User: What surface does this minibinder cover on its target, the ribosomal silencing factor RsfS from Thermotogota?

Target: MDGNIREIVKILYDKEAADIVLLDVSEVSNLTSYFVIATANSDPHMEALRDGILDFLEKHNVPVIYYDKGKGYDWMVIDCGYFIVHIFSNRGREFYALEDLWLNAKRYDVEEIISL

Starting binder: SKEELRRKFYRFLPLLKQLFKLLEEREGEDEEEYERIKKRALEILARVLFEQINEEELEEAIDEMEELIRRARR

In silico complex, binder last:
Amino acid sequence: MDGNIREIVKILYDKEAADIVLLDVSEVSNLTSYFVIATANSDPHMEALRDGILDFLEKHNVPVIYYDKGKGYDWMVIDCGYFIVHIFSNRGREFYALEDLWLNAKRYDVEEIISL
Amino acid sequence: SKEELRRKFYRFLPLLKQLFKLLEEREGEDEEEYERIKKRALEILARVLFEQINEEELEEAIDEMEELIRRARR
Repeated sequence: MDGNIREIVKILYDKEAADIVLLDVSEVSNLTSYFVIATANSDPHMEALRDGILDFLEKHNVPVIYYDKGKGYDWMVIDCGYFIVHIFSNRGREFYALEDLWLNAKRYDVEEIISL
Repeated sequence: SKEELRRKFYRFLPLLKQLFKLLEEREGEDEEEYERIKKRALEILARVLFEQINEEELEEAIDEMEELIRRARR
């Protein structure tokens, strides 16, 4: 597992994001190789998660292709090329029901990622 | 190209988010049509994220999402 992805997951965990999941989508997606998915409990929390990730990416010279700059989202994206971070509100996580969408992708929960 | 596919994805994503907002605003109205639109939108999303979509297929997904938005506004 890539060191940048592990550090992103650790940032999400340390900032108390919920339901952190890593999906390997390299065999099913033409967009990217990995999705990092997490849930924020409020707009300020979502912004803090995004900003913490962006700070890490800048400090480690990881390119950012696209990210959602505003606020009030139910779904924020940070696109780093070979992986995309998805930050949902509780409502967004439930509405999009990603559990049904990612059944055929290899998934890792935060406990698996951090123990490595 | 992968860059062009990504540009199309970032055209698609706002439309899906817009549709979600429209469906929230109309909650309780015409429940059958609401559920049909939601179900189709999520089927399209699943295809976009997890079925090795190409540029032409993503353009078709954008077009269909625009039609779903029009339906949600009726």

Reply: It covers a largely hydrophobic face of the target, formed by strands bearing Phe35, Trp75 and Val77 and helical residues Phe95, Tyr96 and Leu101. Nearby lie the acidic Asp68, Asp74 and Asp79 and a loop from Val25 to Thr32. The binder lays helices 1 and 2 across this face, and the loop after helix 2 runs along the target's loop.

All structures and binding effects here are computed with a model, not measured. Each mutant is built on and compared with the reference, meaning the best design so far.

User: What do Y10Q and Q52D do?

Reply: Predicted affinity is much lower. In helix 1, Tyr10 lies against target Tyr66 and Val77 and hydrogen-bonds to Asp79, whereas glutamine reaches only target Ile65. In the binder's loop, Asp52 bonds to target Asn30 but gives up backbone pairing with Val28. Either loss could matter.

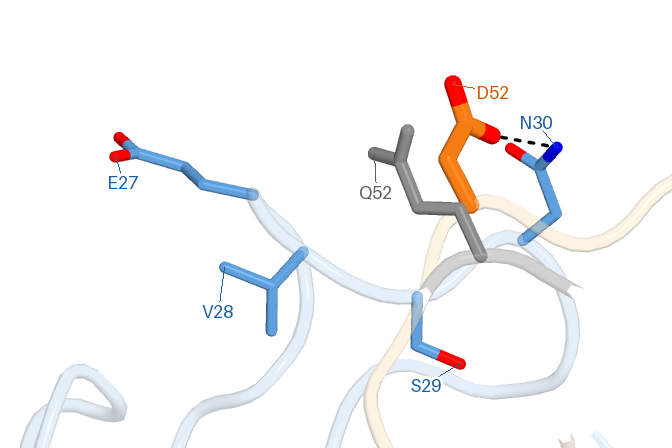
Q52D beside target Glu27 to Asn30, with the old side chain gray, the new one orange and target residues blue. Dashes in these pictures mark polar contacts in a single prediction; the description keeps to bonds found in a majority of the models.

User: And L49Y with F50E?

Reply: This is expected to be a far weaker binder. Tyr49, ending helix 2, touches more of the target than leucine does, but Glu50 loses the phenylalanine's contacts with target Val25, Val28 and Phe35. Placing a charge in that hydrophobic pocket probably outweighs any gain.

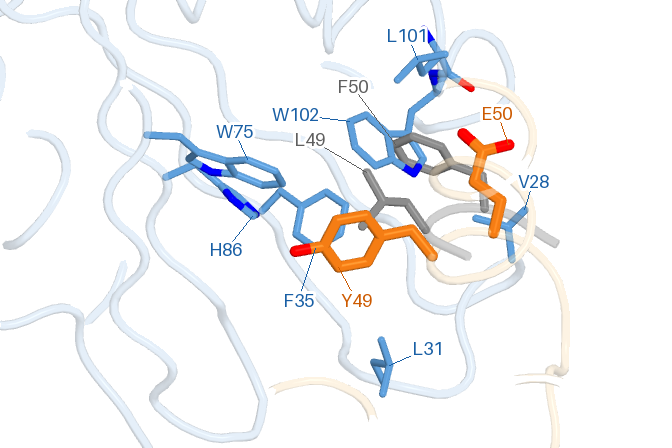
L49Y and F50E among target Val28, Phe35, Leu101 and Trp102.

User: What about K17T, F20Y, V48M and N54V?

Reply: Together they are predicted to be damaging. Binder Lys17 forms a salt bridge with target Asp68 and bonds to the Trp75 backbone, and the short threonine does neither. Tyr20 adds a hydrogen bond to target Asp74, apparently too little compensation. Binder positions 48 and 54 hardly engage the target.

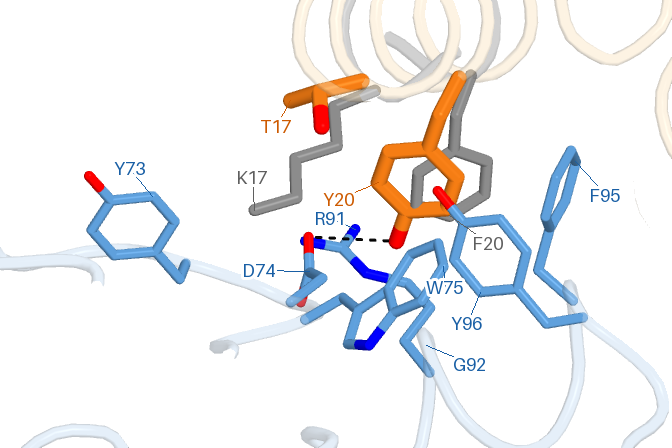
F20Y and K17T near target Asp74, Trp75, Phe95 and Tyr96.

User: How do E51S and Q52K fare?

Reply: Predicted affinity is higher, and this mutant becomes the reference. Ser51 keeps the backbone pairing with target Val28 and extends it to Asn30, while Lys52 bonds to the backbone of target Ser26 instead of Glu27. Better loop pairing may explain the gain, as may a more positive charge near target Glu27.

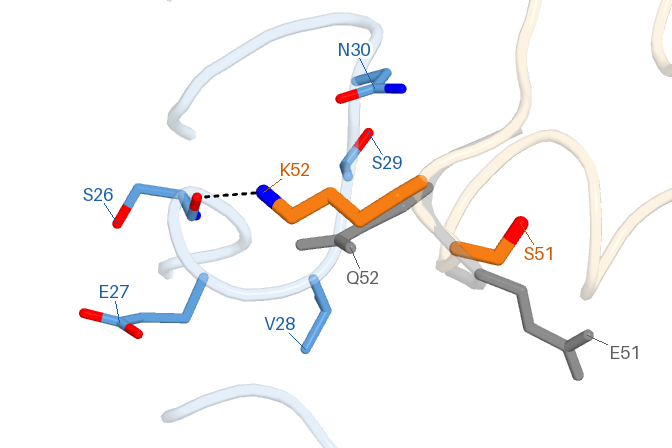
Q52K and E51S along target Ser26 to Asn30.

User: What happens with L16Y, L23F, E24Y and K52L?

Reply: A weaker binder is expected. Tyr16 keeps leucine's partners and binder Phe23 reaches target Phe95. However, Tyr24 trades a salt bridge with target Arg91 for a hydrogen bond, and Leu52 loses the bond to target Ser26. The added packing seems not to repay these polar losses.

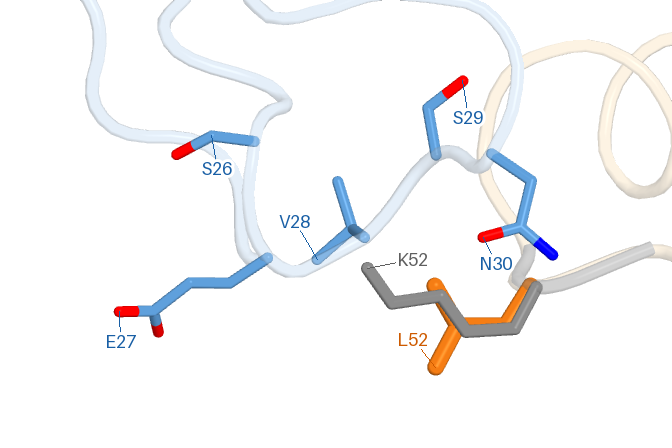
K52L beside target Ser26, Val28, Ser29 and Asn30.

User: And Y10K with A46S?

Reply: The pair is predicted to be severely damaging. Lys10 still meets target Tyr66 but loses Val77 and Asp79, forming no salt bridge despite its charge. In helix 2, Ser46 only grazes target Leu101, against which alanine rests. The missing tyrosine is the likelier cause, though it is not isolated.

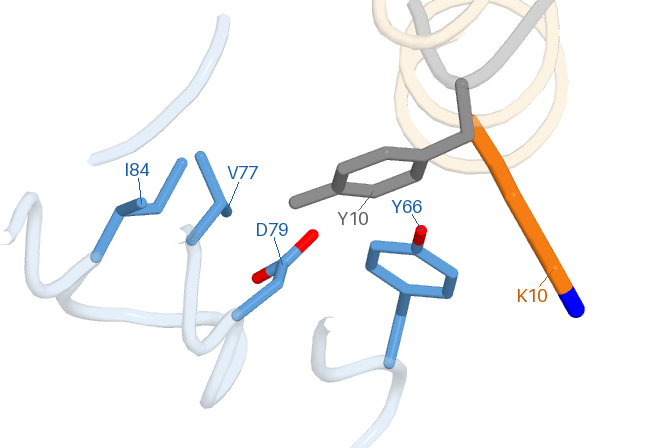
Y10K with target Tyr66, Val77, Asp79 and Ile84.

User: What comes of L5F, R6E, F20Y and L23V?

Reply: They are predicted to be tolerated, and the reference stays. Glu6 replaces arginine's salt bridge to target Asp79 with a like-charge approach, which looks unfavorable. Tyr20 bonding to target Asp74 and Val23 meeting target Phe95 may offset that. Phe5 keeps leucine's partners.

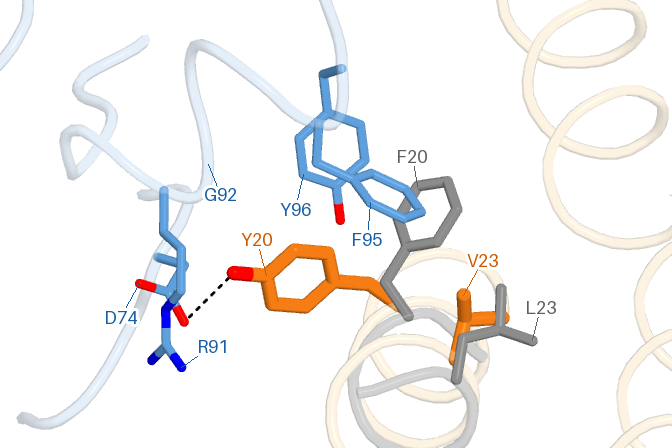
F20Y and L23V near target Asp74, Phe95 and Tyr96.

User: How about L13I and I53L?

Reply: Predicted affinity is lower. Ile13 holds target Trp75 but loses Val77. Leu53 retains its backbone bond to target Asn30, yet binder Leu49 and Ser51 lose theirs to target Ser29 and Asn30, respectively. Even conservative mutations may therefore unsettle the loop pairing.

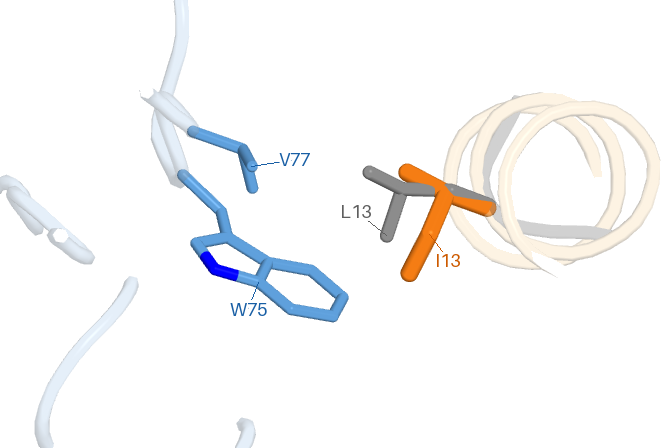
L13I beside target Trp75 and Val77.

User: What do E24N and V48K give?

Reply: They give a much lower predicted affinity. Asn24 loses the salt bridge to target Arg91. Lys48, like valine, only brushes target Leu31, but nearby binder residues lose hydrogen bonds to target Ser26, Ser29 and Asn30. The cost could arise at either site.

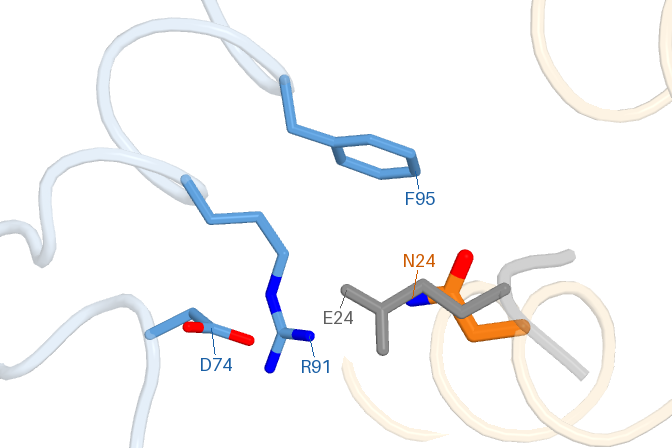
E24N with target Asp74, Arg91 and Phe95.

User: And Y10K paired with F20I?

Reply: This mutant is expected to bind far more weakly. Lys10 again loses target Val77 and Asp79, while Ile20 keeps target Phe95 but not Tyr96. A large drop alongside different companion mutations suggests that binder Tyr10, with both a ring and a hydroxyl, suits this partly hydrophobic, partly acidic patch.

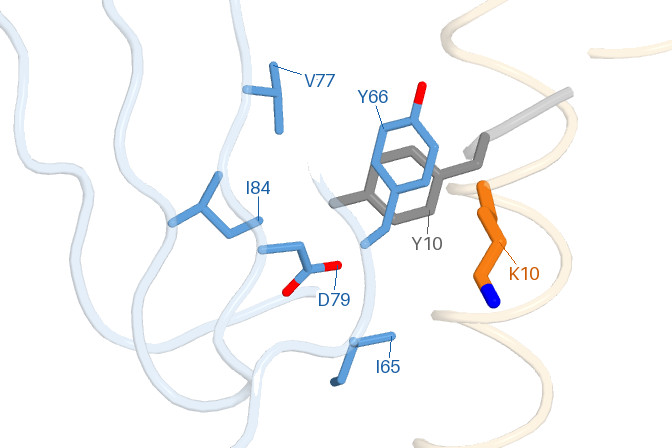
Y10K among target Ile65, Tyr66, Val77 and Asp79.

User: What about K17Y and S51W?

Reply: They are predicted to be damaging. Tyr17 hydrogen-bonds to target Asp68 and lies against Tyr73, but a neutral ring cannot make a salt bridge. Trp51 loses backbone pairing with target Asn30, and its bulk adds no packing in return.

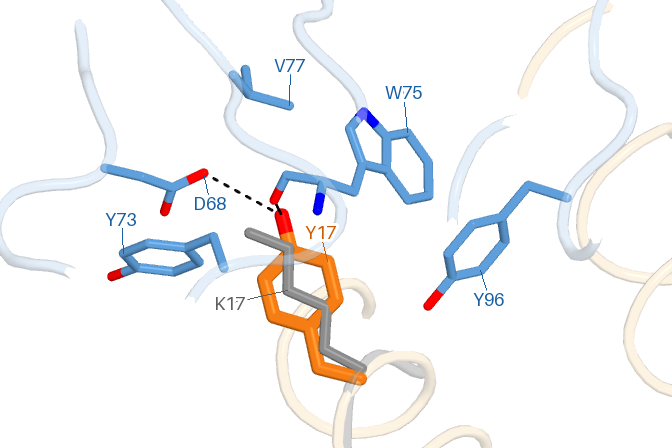
K17Y near target Asp68, Tyr73 and Trp75.

User: How do L13M and K17L compare?

Reply: Predicted affinity falls below that of the reference. Met13 keeps target Trp75 without Val77. Leu17 offers hydrophobic contact with target Trp75 and Tyr96 but forfeits the Asp68 salt bridge and the bond to the Trp75 backbone, suggesting that packing alone is insufficient here.

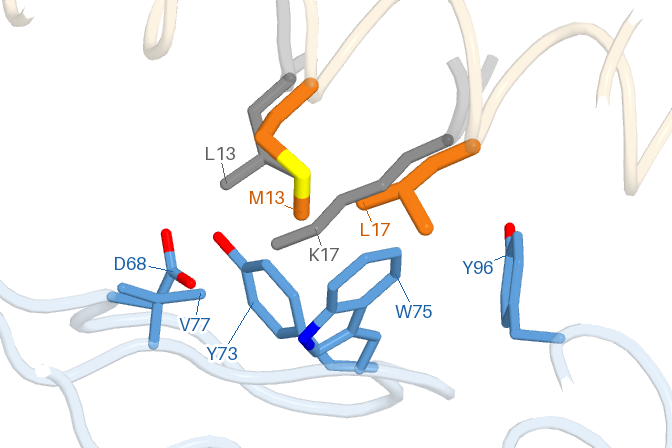
K17L and L13M with target Asp68, Trp75, Val77 and Tyr96.

User: And L5F with K21E?

Reply: Predicted affinity is essentially unchanged, so neither is carried forward. Phe5 sits against target Asn30 and Leu31 just as leucine does, and binder position 21 has no lasting target contact as either lysine or glutamate.

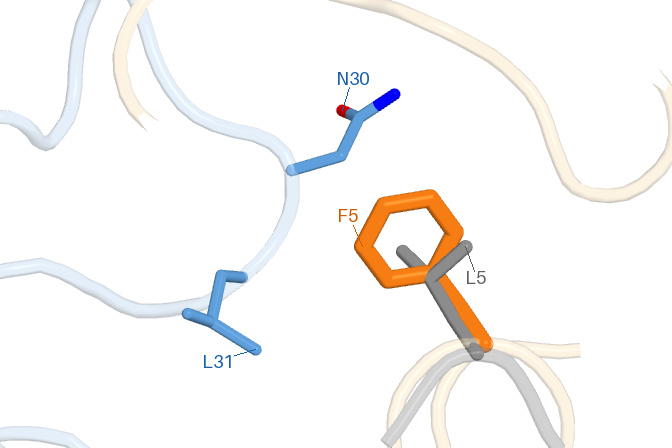
L5F beside target Asn30 and Leu31.

User: What follows from K17Y, L23E, Y34G and K52R?

Reply: The result is expected to be a weaker binder. Tyr17 again gives up the salt bridge to target Asp68. Arg52 keeps the bond to target Ser26 but shifts its packing from Val28 to Glu27. Binder Glu23 and Gly34 stay clear of the target, although glycine could destabilize helix 2.

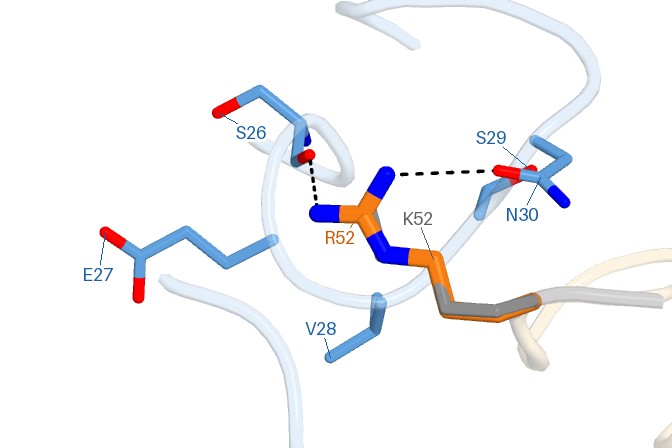
K52R along target Ser26 to Asn30.

User: What about L13Q, K17E, F20V and K21R?

Reply: This set is predicted to be highly damaging. Glu17 loses the salt bridge to target Asp68, and Gln13 brings a polar group against target Trp75, bonding to its backbone. Val20 keeps phenylalanine's partners, and Arg21 gains a salt bridge to target Asp74 but approaches the like-charged Arg91. The charge reversal at binder position 17 plausibly contributes.

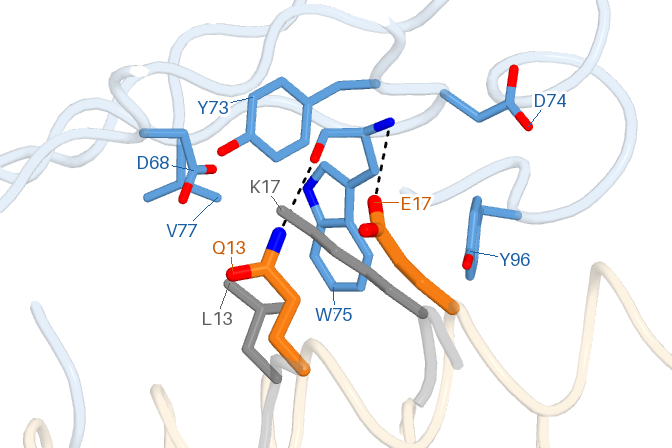
K17E and L13Q near target Asp68, Trp75 and Val77.

User: And K2R, E24T, L42Y and S51L?

Reply: Lower affinity is predicted. Arg2 and Tyr42 bond to the target backbone at Asn30 and Phe95, respectively, with Tyr42 moving from target Tyr96 to Leu98. Meanwhile, Thr24 loses target Arg91 and Leu51 loses its pairing with target Asn30, which may outweigh the new bonds.

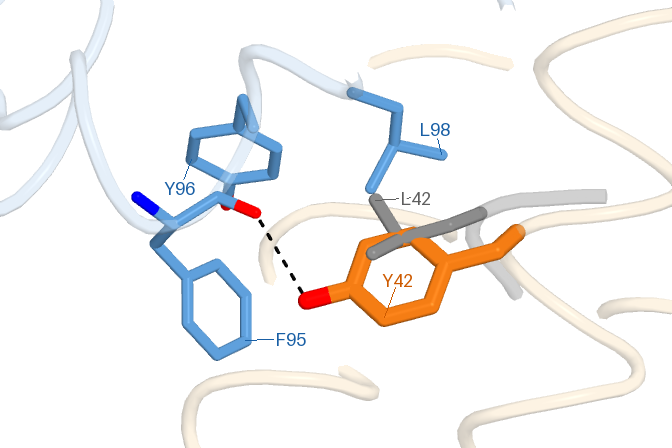
L42Y with target Phe95, Tyr96 and Leu98.

User: What do F20P and Y34L do?

Reply: The pair is predicted to be tolerated, leaving the reference in place. Pro20 still meets target Phe95 and Tyr96, and Leu34 loses only a glancing contact. Proline usually strains a helix, but new contacts, including binder Leu19 against target Phe95, may compensate.

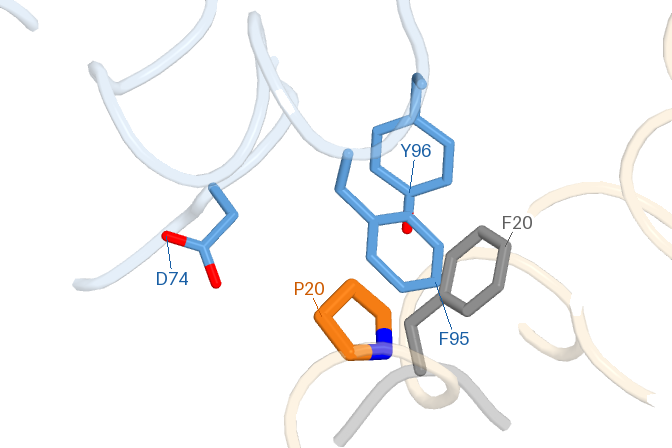
F20P beside target Asp74, Phe95 and Tyr96.

User: How about L13V, K17R, F20H and Y34L?

Reply: The combination is predicted to be advantageous and becomes the reference. Arg17 preserves the salt bridge to target Asp68 and the bond to the Trp75 backbone while adding contact with Tyr73. His20 keeps target Phe95 and Tyr96 and also reaches Asp74. Leu34 is away from the interface. Val13 loses target Val77, so that loss alone is unlikely to explain the earlier results at binder position 13. Broader packing with the charge retained may account for the gain, but no mutation is isolated.

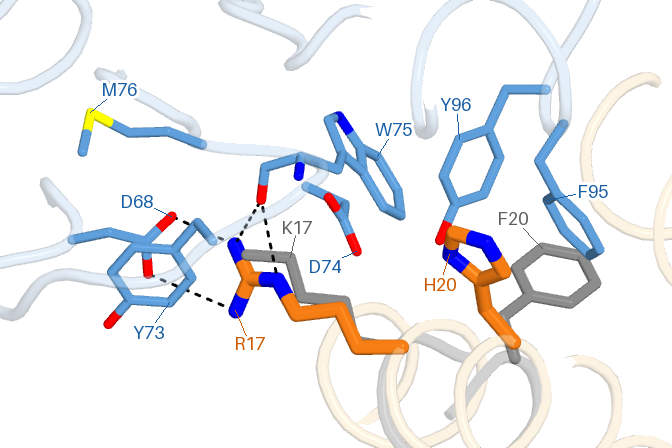
K17R and F20H among target Asp68, Tyr73, Asp74, Trp75 and Phe95.

User: And L5F with L16M?

Reply: Predicted affinity stays about level, and the reference stands. Phe5 keeps target Asn30 and Leu31, and Met16 keeps target Trp75 and Tyr96, so both sites seem to accept another hydrophobic side chain. Binder Arg17 loses its packing against target Trp75 without evident cost.

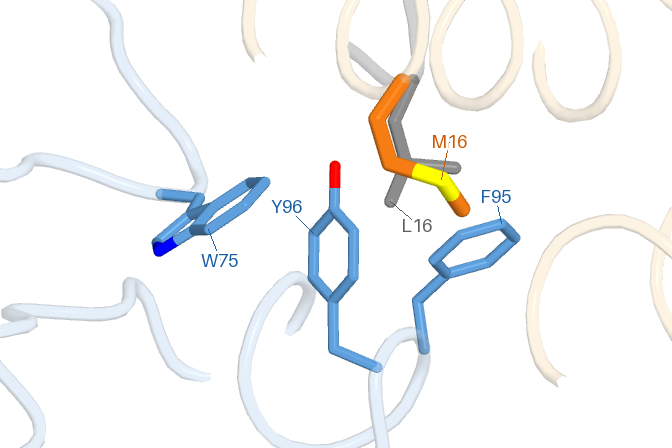
L16M near target Trp75, Phe95 and Tyr96.

User: Which design is best overall?

Reply: The predictions favor the one carrying E51S and Q52K plus L13V, K17R, F20H and Y34L. It is expected to be a stronger binder than the starting design, and its interface is modelled with confidence.

Final binder: SKEELRRKFYRFVPLLRQLHKLLEEREGEDEEELERIKKRALEILARVLFSKINEEELEEAIDEMEELIRRARR

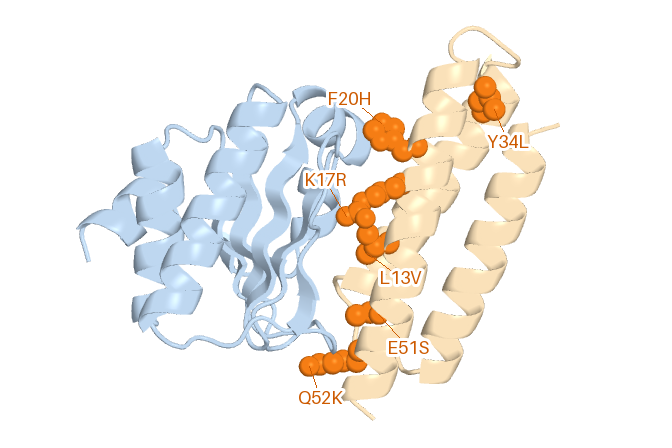
The whole final complex, with the target pale blue, the binder pale orange and side chains that differ from the start as orange spheres.

User: What does this target want from a binder?

Reply: Since the mutations come in groups, the preferences are inferences. In helix 1, the predictions favor Tyr10 against target Tyr66, Val77 and Asp79, a long positive side chain at position 17 for target Asp68, and Glu24 for target Arg91. They also favor hydrophobic residues at binder positions 13 and 16 over target Trp75, with Leu49 and Phe50 covering the pocket around target Phe35. In the binder's loop, a small Ser51 together with Lys52 suits hydrogen bonding to the target backbone from Ser26 to Asn30.

Binder positions 5 and 20 appear more permissive. The predictions disfavor replacing Tyr10, removing the charge at 17 or 24, putting an acid at 50, or loosening the loop pairing, even when contacts are gained elsewhere.